Interviewer: The target is a carrier domain-containing protein from Rothia, possibly just one domain of it: MSAFETLRPIMEKYIVEPDSLQIAFDEPTTDLFSLGMDSMGAFALLDDLAAEGAVVEFTELVENPTVEFIASRLG

The starting nanobody, numbered sequentially along its chain, is: QVQLQESGGGLVQAGGSLRLSCAASGSISSNNIRGWYRQAPGKEREFVAAINSGGTAKYADSVKGRFTISRDNAKNTVYLQMNSLKPEDTAVYYCAVFDSDSPAKFYWGQGTQVTVSS

The predicted pose of the binder on its target:
Amino acid sequence: MSAFETLRPIMEKYIVEPDSLQIAFDEPTTDLFSLGMDSMGAFALLDDLAAEGAVVEFTELVENPTVEFIASRLG
Amino acid sequence: QVQLQESGGGLVQAGGSLRLSCAASGSISSNNIRGWYRQAPGKEREFVAAINSGGTAKYADSVKGRFTISRDNAKNTVYLQMNSLKPEDTAVYYCAVFDSDSPAKFYWGQGTQVTVSS
Repeated sequence: MSAFETLRPIMEKYIVEPDSLQIAFDEPTTDLFSLGMDSMGAFALLDDLAAEGAVVEFTELVENPTVEFIASRLG
Repeated sequence: QVQLQESGGGLVQAGGSLRLSCAASGSISSNNIRGWYRQAPGKEREFVAAINSGGTAKYADSVKGRFTISRDNAKNTVYLQMNSLKPEDTAVYYCAVFDSDSPAKFYWGQGTQVTVSS
């Protein structure tokens, strides 16, 4: 199973526009805040990532808010 | 454009308590996160606690159950109540604001020293 397959159902909770969600994975270096994720969503995402075994600190996510970074931590 | 001023640091014995405050001024979006970070000598700055605009808080594992972050939106101020302090909590404590407008940006205070003696 790929990190993208794991991450996609998680991210659709925080990027609700389908075109923006597609951009997040098609261009995985894209800033997730520019695609509609907000600060409350960022907090909730950390909990979801921990449930998948990825420990990501809030500062790390904010400084690297991309599918590329998050996927690298799901390894 | 955002200015942060920490206060409340000092010297305290192990087991004691301190309360840090951080007043913010300037233009911050309503959907912001306030946080506390710390840096001990010879170490990298580390996350301590953060709180979003709705009051949901997150903590580093090393401080859970001992530290409480809170915010007073009317005073544009965030607090860190630090209980059961240990010598390893000794650090400069920094207030931070994360403004999630695009591009996302952190703002940092100048820091306040907390020293916990054994």

Designer: All structures and binding effects here are model predictions, and experiments might show otherwise.

Interviewer: Is the I51->P design a better binder than the starting one?

Designer: No, it's predicted to be poorer. The binder's I51, in CDR2, only grazes the target's F43, yet with proline there is no reliable binding pose. Proline may distort the backbone that positions the neighboring residues. The starting design remains the current lead.

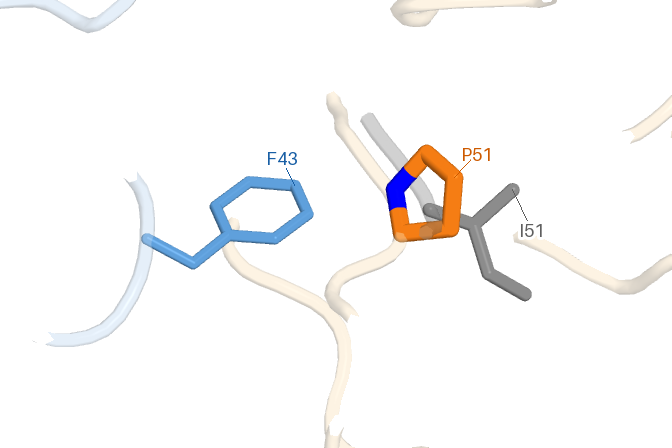
I51->P is overlaid on the earlier pose near target F43, with the old side chain gray, the new one orange and target residues blue. Only one of the repeated predictions is pictured each time, with dashes for its possible hydrogen bonds; the description keeps to bonds found in a majority of the models.

Interviewer: Should I33->V be avoided?

Designer: Yes, predicted binding drops. The binder's I33, in CDR1, rests against the target's S39, F43 and F58, while the valine design has no dependable pose. Valine is one carbon shorter and may leave this largely aromatic patch underfilled.

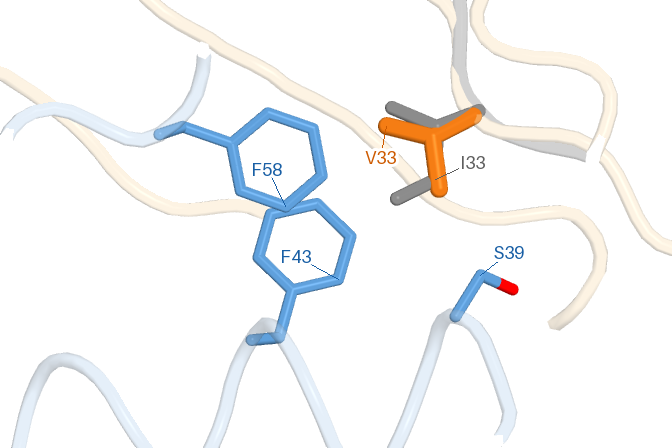
I33->V is shown with target S39, F43 and F58.

Interviewer: Should I expect F98->Y to boost binding?

Designer: No, expect a decline. The binder's F98, in CDR3, sits against the target's F33, F58 and V62. With tyrosine, no clear pose emerges, perhaps because its hydroxyl lacks room or a hydrogen-bond partner among those nonpolar side chains.

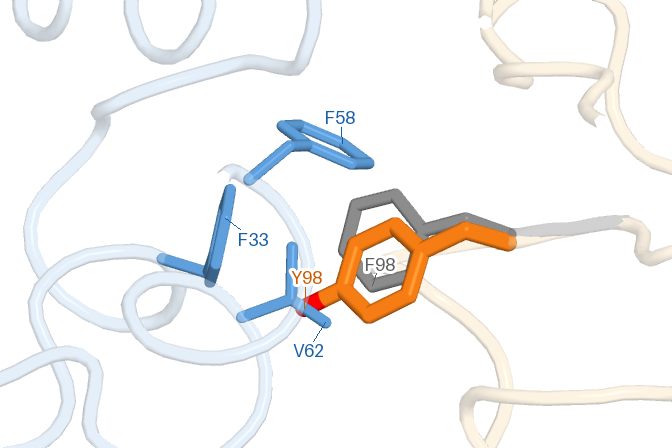
F98->Y is overlaid on the earlier pose beside target F33, F58 and V62.

Interviewer: Would the nanobody bind better or worse after F98->L?

Designer: Worse, by the prediction, and again the pose is uncertain. Leucine is hydrophobic but lacks the flat ring that meets the target's two phenylalanines. Taken with tyrosine, this suggests the site needs both a ring's shape and a wholly nonpolar surface, so F98 stays.

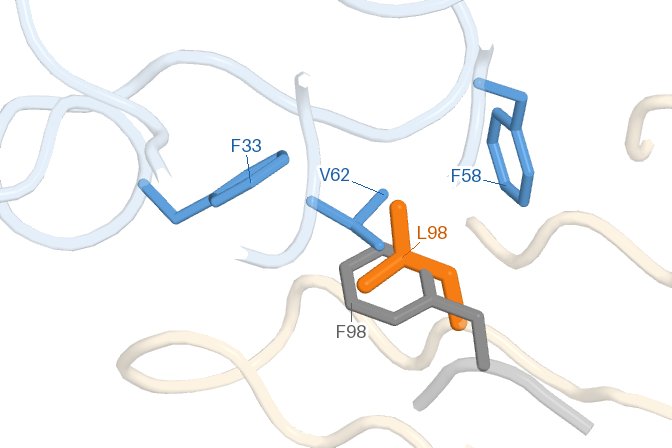
F98->L is shown with target F33, F58 and V62.

Interviewer: Do T56->S and D101->N together tend to improve or spoil binding?

Designer: They're predicted to improve it, and this design becomes the current lead. The binder's position 56, in CDR2, only brushes the target's F43 before and after, and its position 101, in CDR3, has no lasting contact either way. The binder's F106 even loses contact with the target's T59, so the contacts don't explain the gain. Removing a negative charge could help against an acidic target, but neither substitution can be credited alone.

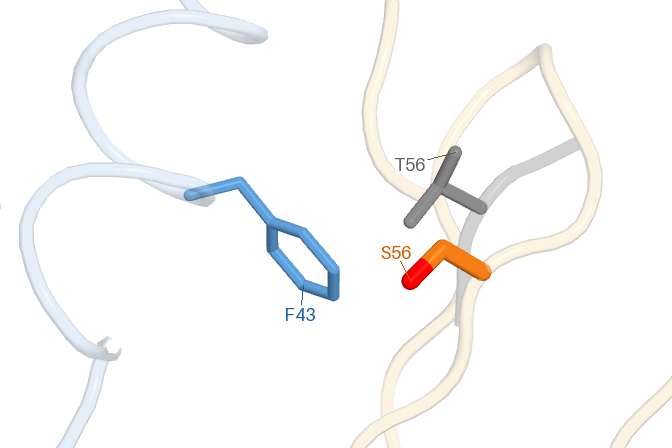
T56->S is shown near target F43.

Interviewer: Is the design with I51->S and S100->N a better binder than the current lead?

Designer: No, they're predicted to be on par, so neither substitution is kept. The binder's position 51 still hardly reaches the target's F43. In CDR3, S100 touches the target's F33 and D38 and hydrogen-bonds to its S39, whereas asparagine keeps only the F33 contact. The binder's N31 gains hydrogen bonds to that same serine, which may compensate amid several other shifts in packing.

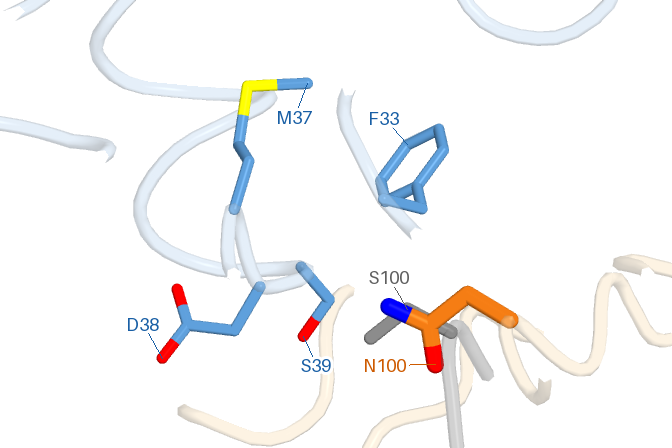
S100->N is shown with target F33, M37, D38 and S39.

Interviewer: Should I33->V be avoided in the current lead?

Designer: Yes, modelled binding drops here too. Isoleucine still lies against the target's S39, F43 and F58, and valine again leaves the pose unresolved. The repeat supports the idea that the extra carbon matters.

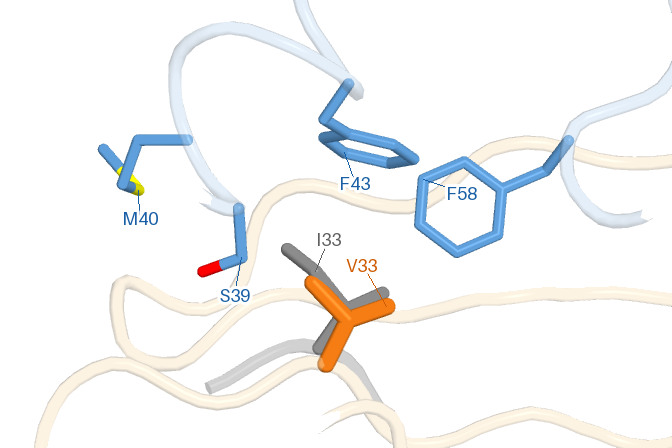
I33->V is shown with target S39, M40, F43 and F58.

Interviewer: Should I expect a boost from I51->H?

Designer: No, a decline is predicted. Histidine, like isoleucine, only skims the target's F43, so the contacts offer no explanation. This position usually points into a nanobody's core, where a bulky polar ring might fit less easily than a small serine.

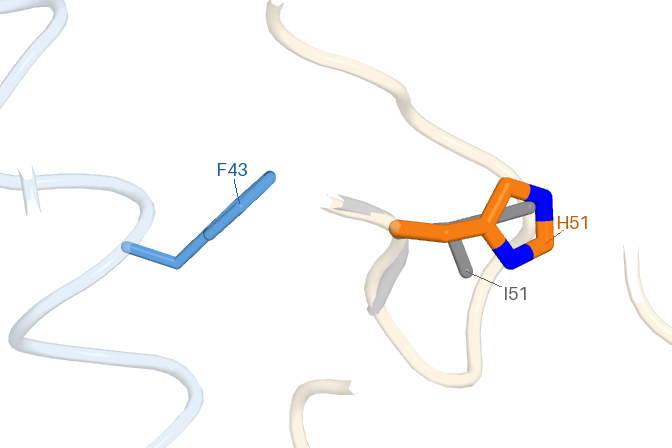
I51->H is shown near target F43.

Interviewer: Would binding be better or worse after A50->P?

Designer: Worse, the model suggests. The binder's A50, in CDR2, contacts the target's F43, and proline reaches F58 as well. Elsewhere, the binder's N52 gains the target's S39, but its F98 loses that serine and its N31 loses the target's M40. Proline's rigid backbone may unsettle the strand enough to outweigh the added packing.

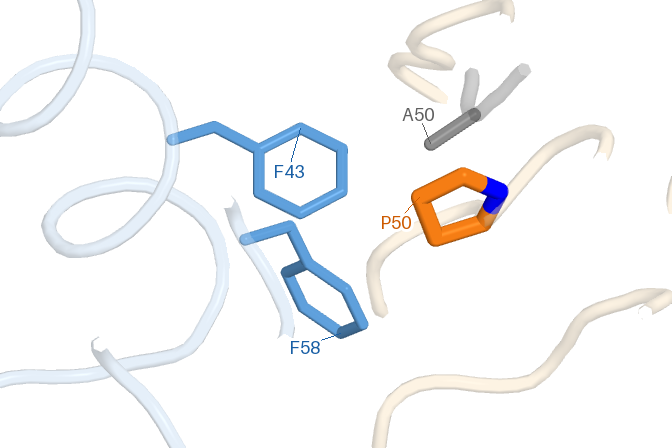
A50->P is shown with target F43 and F58.

Interviewer: Does combining I33->G with F106->E tend to improve or spoil binding?

Designer: It's predicted to spoil it badly, with no convincing pose. Glycine removes the side chain that meets the target's S39, F43 and F58. Glutamate puts a charge where the binder's F106, in CDR3, leans on the target's nonpolar V62. Either could be costly, and their effects can't be separated here.

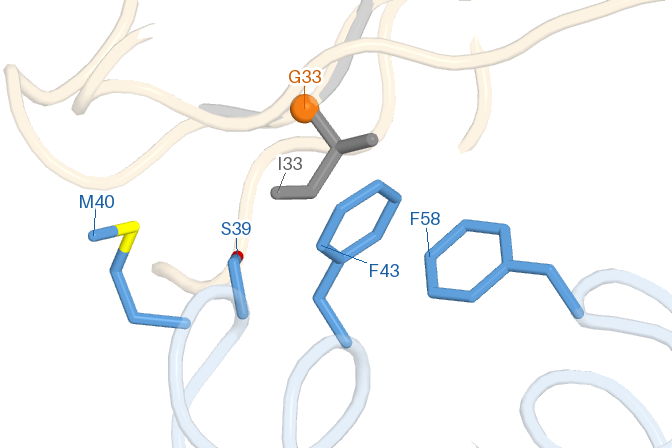
I33->G is overlaid on the earlier pose beside target S39, M40, F43 and F58.

Interviewer: Does N52->V make a better binder than the current lead?

Designer: No, a poorer one in the prediction. At this CDR2 position, asparagine and valine both touch the target's M40 and F43, though the binder's F98 loses the target's S39. Hydrophobic neighbors don't guarantee that a hydrophobic residue helps. A polar side chain here may support the loop's shape.

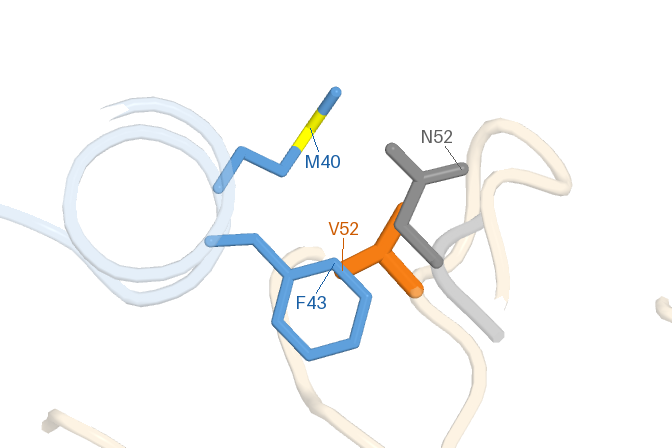
N52->V is shown with target M40 and F43.

Interviewer: Should the pairing of N52->L and D99->N be avoided?

Designer: Yes, predicted binding drops sharply, and no trustworthy pose remains. The binder's N52 lies against the target's M40 and F43, while its D99, in CDR3, scarcely meets the target's S39. Trouble with leucine would fit the valine result, but D99 could be helping to shape its own loop, so the cause stays open.

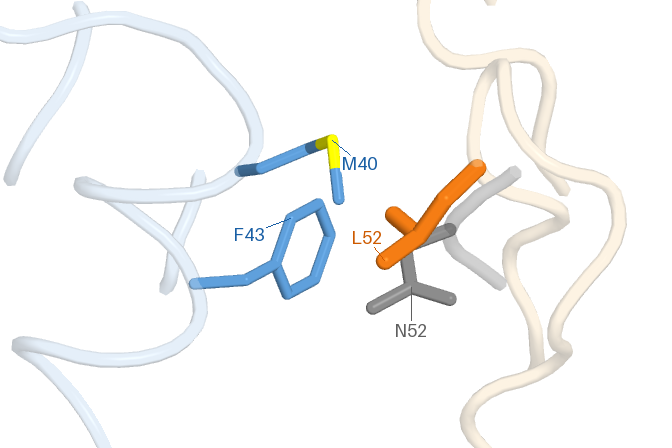
N52->L is shown with target M40 and F43.

Interviewer: Should I expect A50->L to boost binding?

Designer: Yes, a boost is predicted, and this becomes the current lead. Alanine touches only the target's F43, while leucine spans F43 and F58. The binder's A104 also gains the target's F33, and its F106 gains the target's F58 and T59. Proline reaches the same two rings, so leucine's advantage is probably that it fills the space without constraining the backbone.

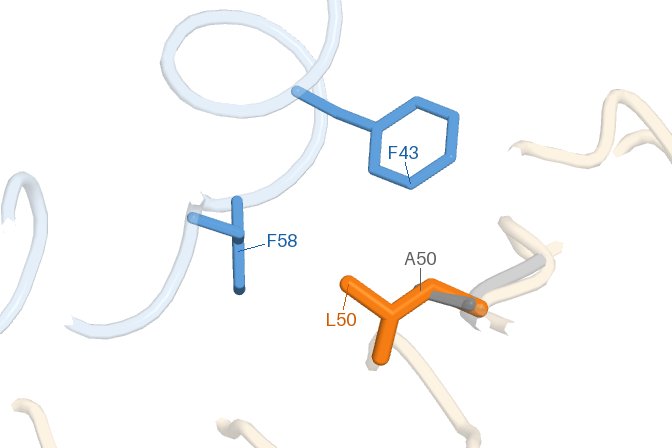
A50->L is shown with target F43 and F58.

Interviewer: Would the nanobody bind better or worse after F106->N?

Designer: Much worse, as modelled. The binder's F106 covers the target's F58, T59 and V62, whereas asparagine only grazes V62 and E63. The binder's F98 picks up the target's T59 but loses its F33 and S39, and S100 loses a hydrogen bond to the backbone of that serine. A small polar residue seems unable to anchor CDR3 on this helix.

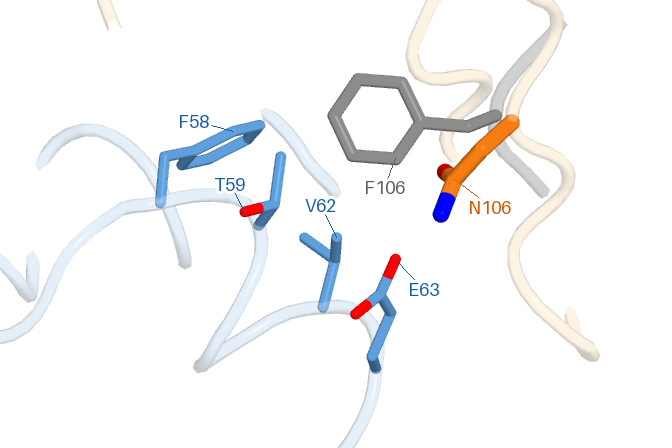
F106->N is shown with target F58, T59, V62 and E63.

Interviewer: Does N52->S tend to improve or spoil binding?

Designer: It seems to do neither in the prediction, so N52 stays. Serine keeps the contacts with the target's M40 and F43, and the binder's N31 gains a backbone hydrogen bond to the target's S39. Alongside valine, this suggests that a compact polar residue suits the position.

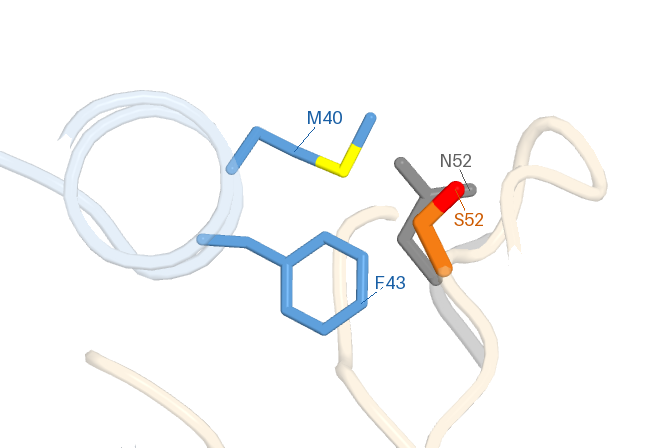
N52->S is shown with target M40 and F43.

Interviewer: Is the S56->G design a better binder than the current lead?

Designer: No, they're computed to be on par, and serine is retained. Both residues make only glancing contact with the target's F43, so the side chain probably contributes little.

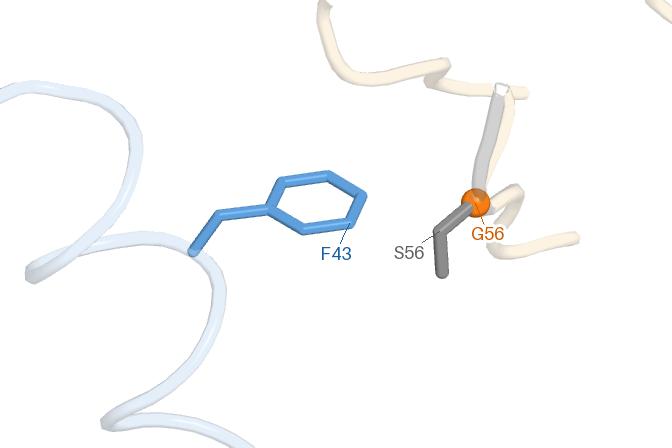
S56->G is shown near target F43.

Interviewer: Should F106->L be avoided?

Designer: No, it greatly boosts predicted binding and gives us a new current lead. Phenylalanine contacts the target's F58, T59 and V62, while leucine sits against T59 and E63. The binder's Y37 and W108 gain packing on the target's E57 and T59, respectively, and its N31 gains a backbone hydrogen bond to the target's S39. In exchange, the binder's L50 loses the target's F43, and S100 loses its own backbone's bond to S39. Leucine stays nonpolar, unlike asparagine, and its slimmer shape may let the framework settle closer.

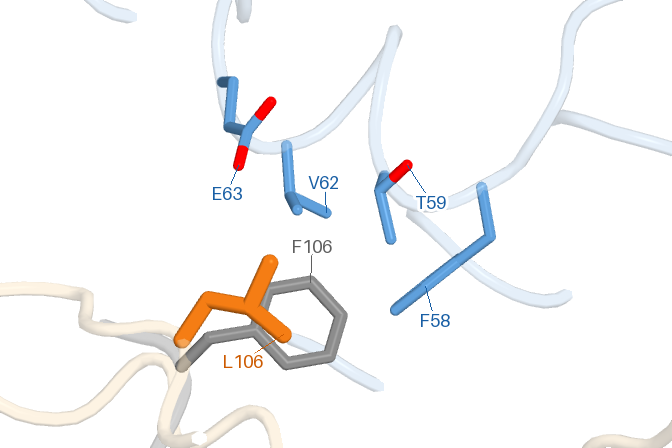
F106->L is shown with target F58, T59, V62 and E63.

Interviewer: Should I expect S56->P to boost binding?

Designer: No, expect a decline, so serine stays. Proline touches the target's F43 as faintly as serine does, leaving the result unexplained by contacts. Since glycine is tolerated, the likelier problem is a restricted CDR2 backbone.

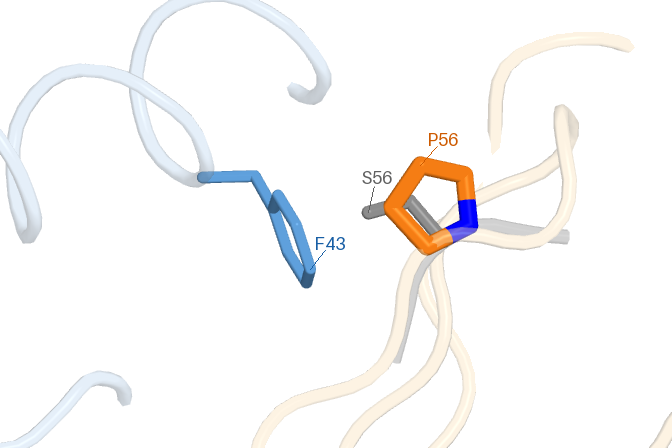
S56->P is shown near target F43.

Interviewer: Which design is best overall?

Designer: The one carrying A50->L, T56->S, D101->N and F106->L. It has a confidently modelled interface and is predicted to bind far better than the starting design. Its sequence is: QVQLQESGGGLVQAGGSLRLSCAASGSISSNNIRGWYRQAPGKEREFVALINSGGSAKYADSVKGRFTISRDNAKNTVYLQMNSLKPEDTAVYYCAVFDSNSPAKLYWGQGTQVTVSS

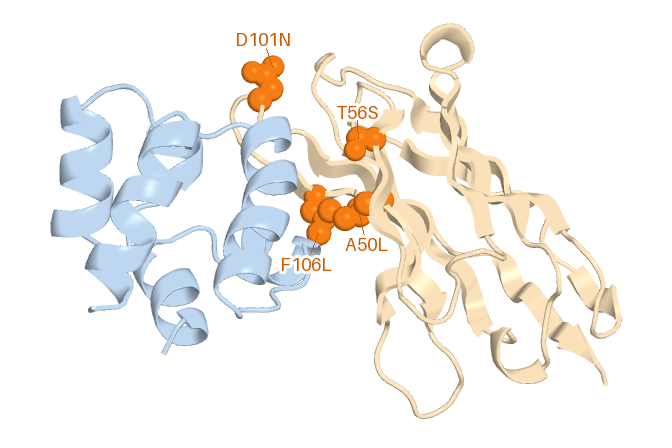
The final complex shows the target in pale blue, the binder in pale orange and the side chains that differ from the start as orange spheres.

Interviewer: What does this target want from a binder?

Designer: The predictions favor closely fitted nonpolar side chains on the target's helical patch of F33, F43, F58 and V62. The binder supplies isoleucine at 33, phenylalanine at 98 and leucine at 50, with another leucine at 106 against the target's T59 and E63.

Around that core, they favor asparagine or serine at the binder's 52, beside the target's M40 and F43. The binder's N31 and S100 hydrogen-bond to the target's S39, its Y37 hydrogen-bonds to the target's E57, and its K58 forms a salt bridge with the target's D47, though no substitution isolates the value of those bonds.

In the binder, the predictions argue against shortening I33, swapping F98 for tyrosine or leucine, and placing histidine at 51, valine at 52, a small polar residue at 106, or proline at 50, 51 or 56.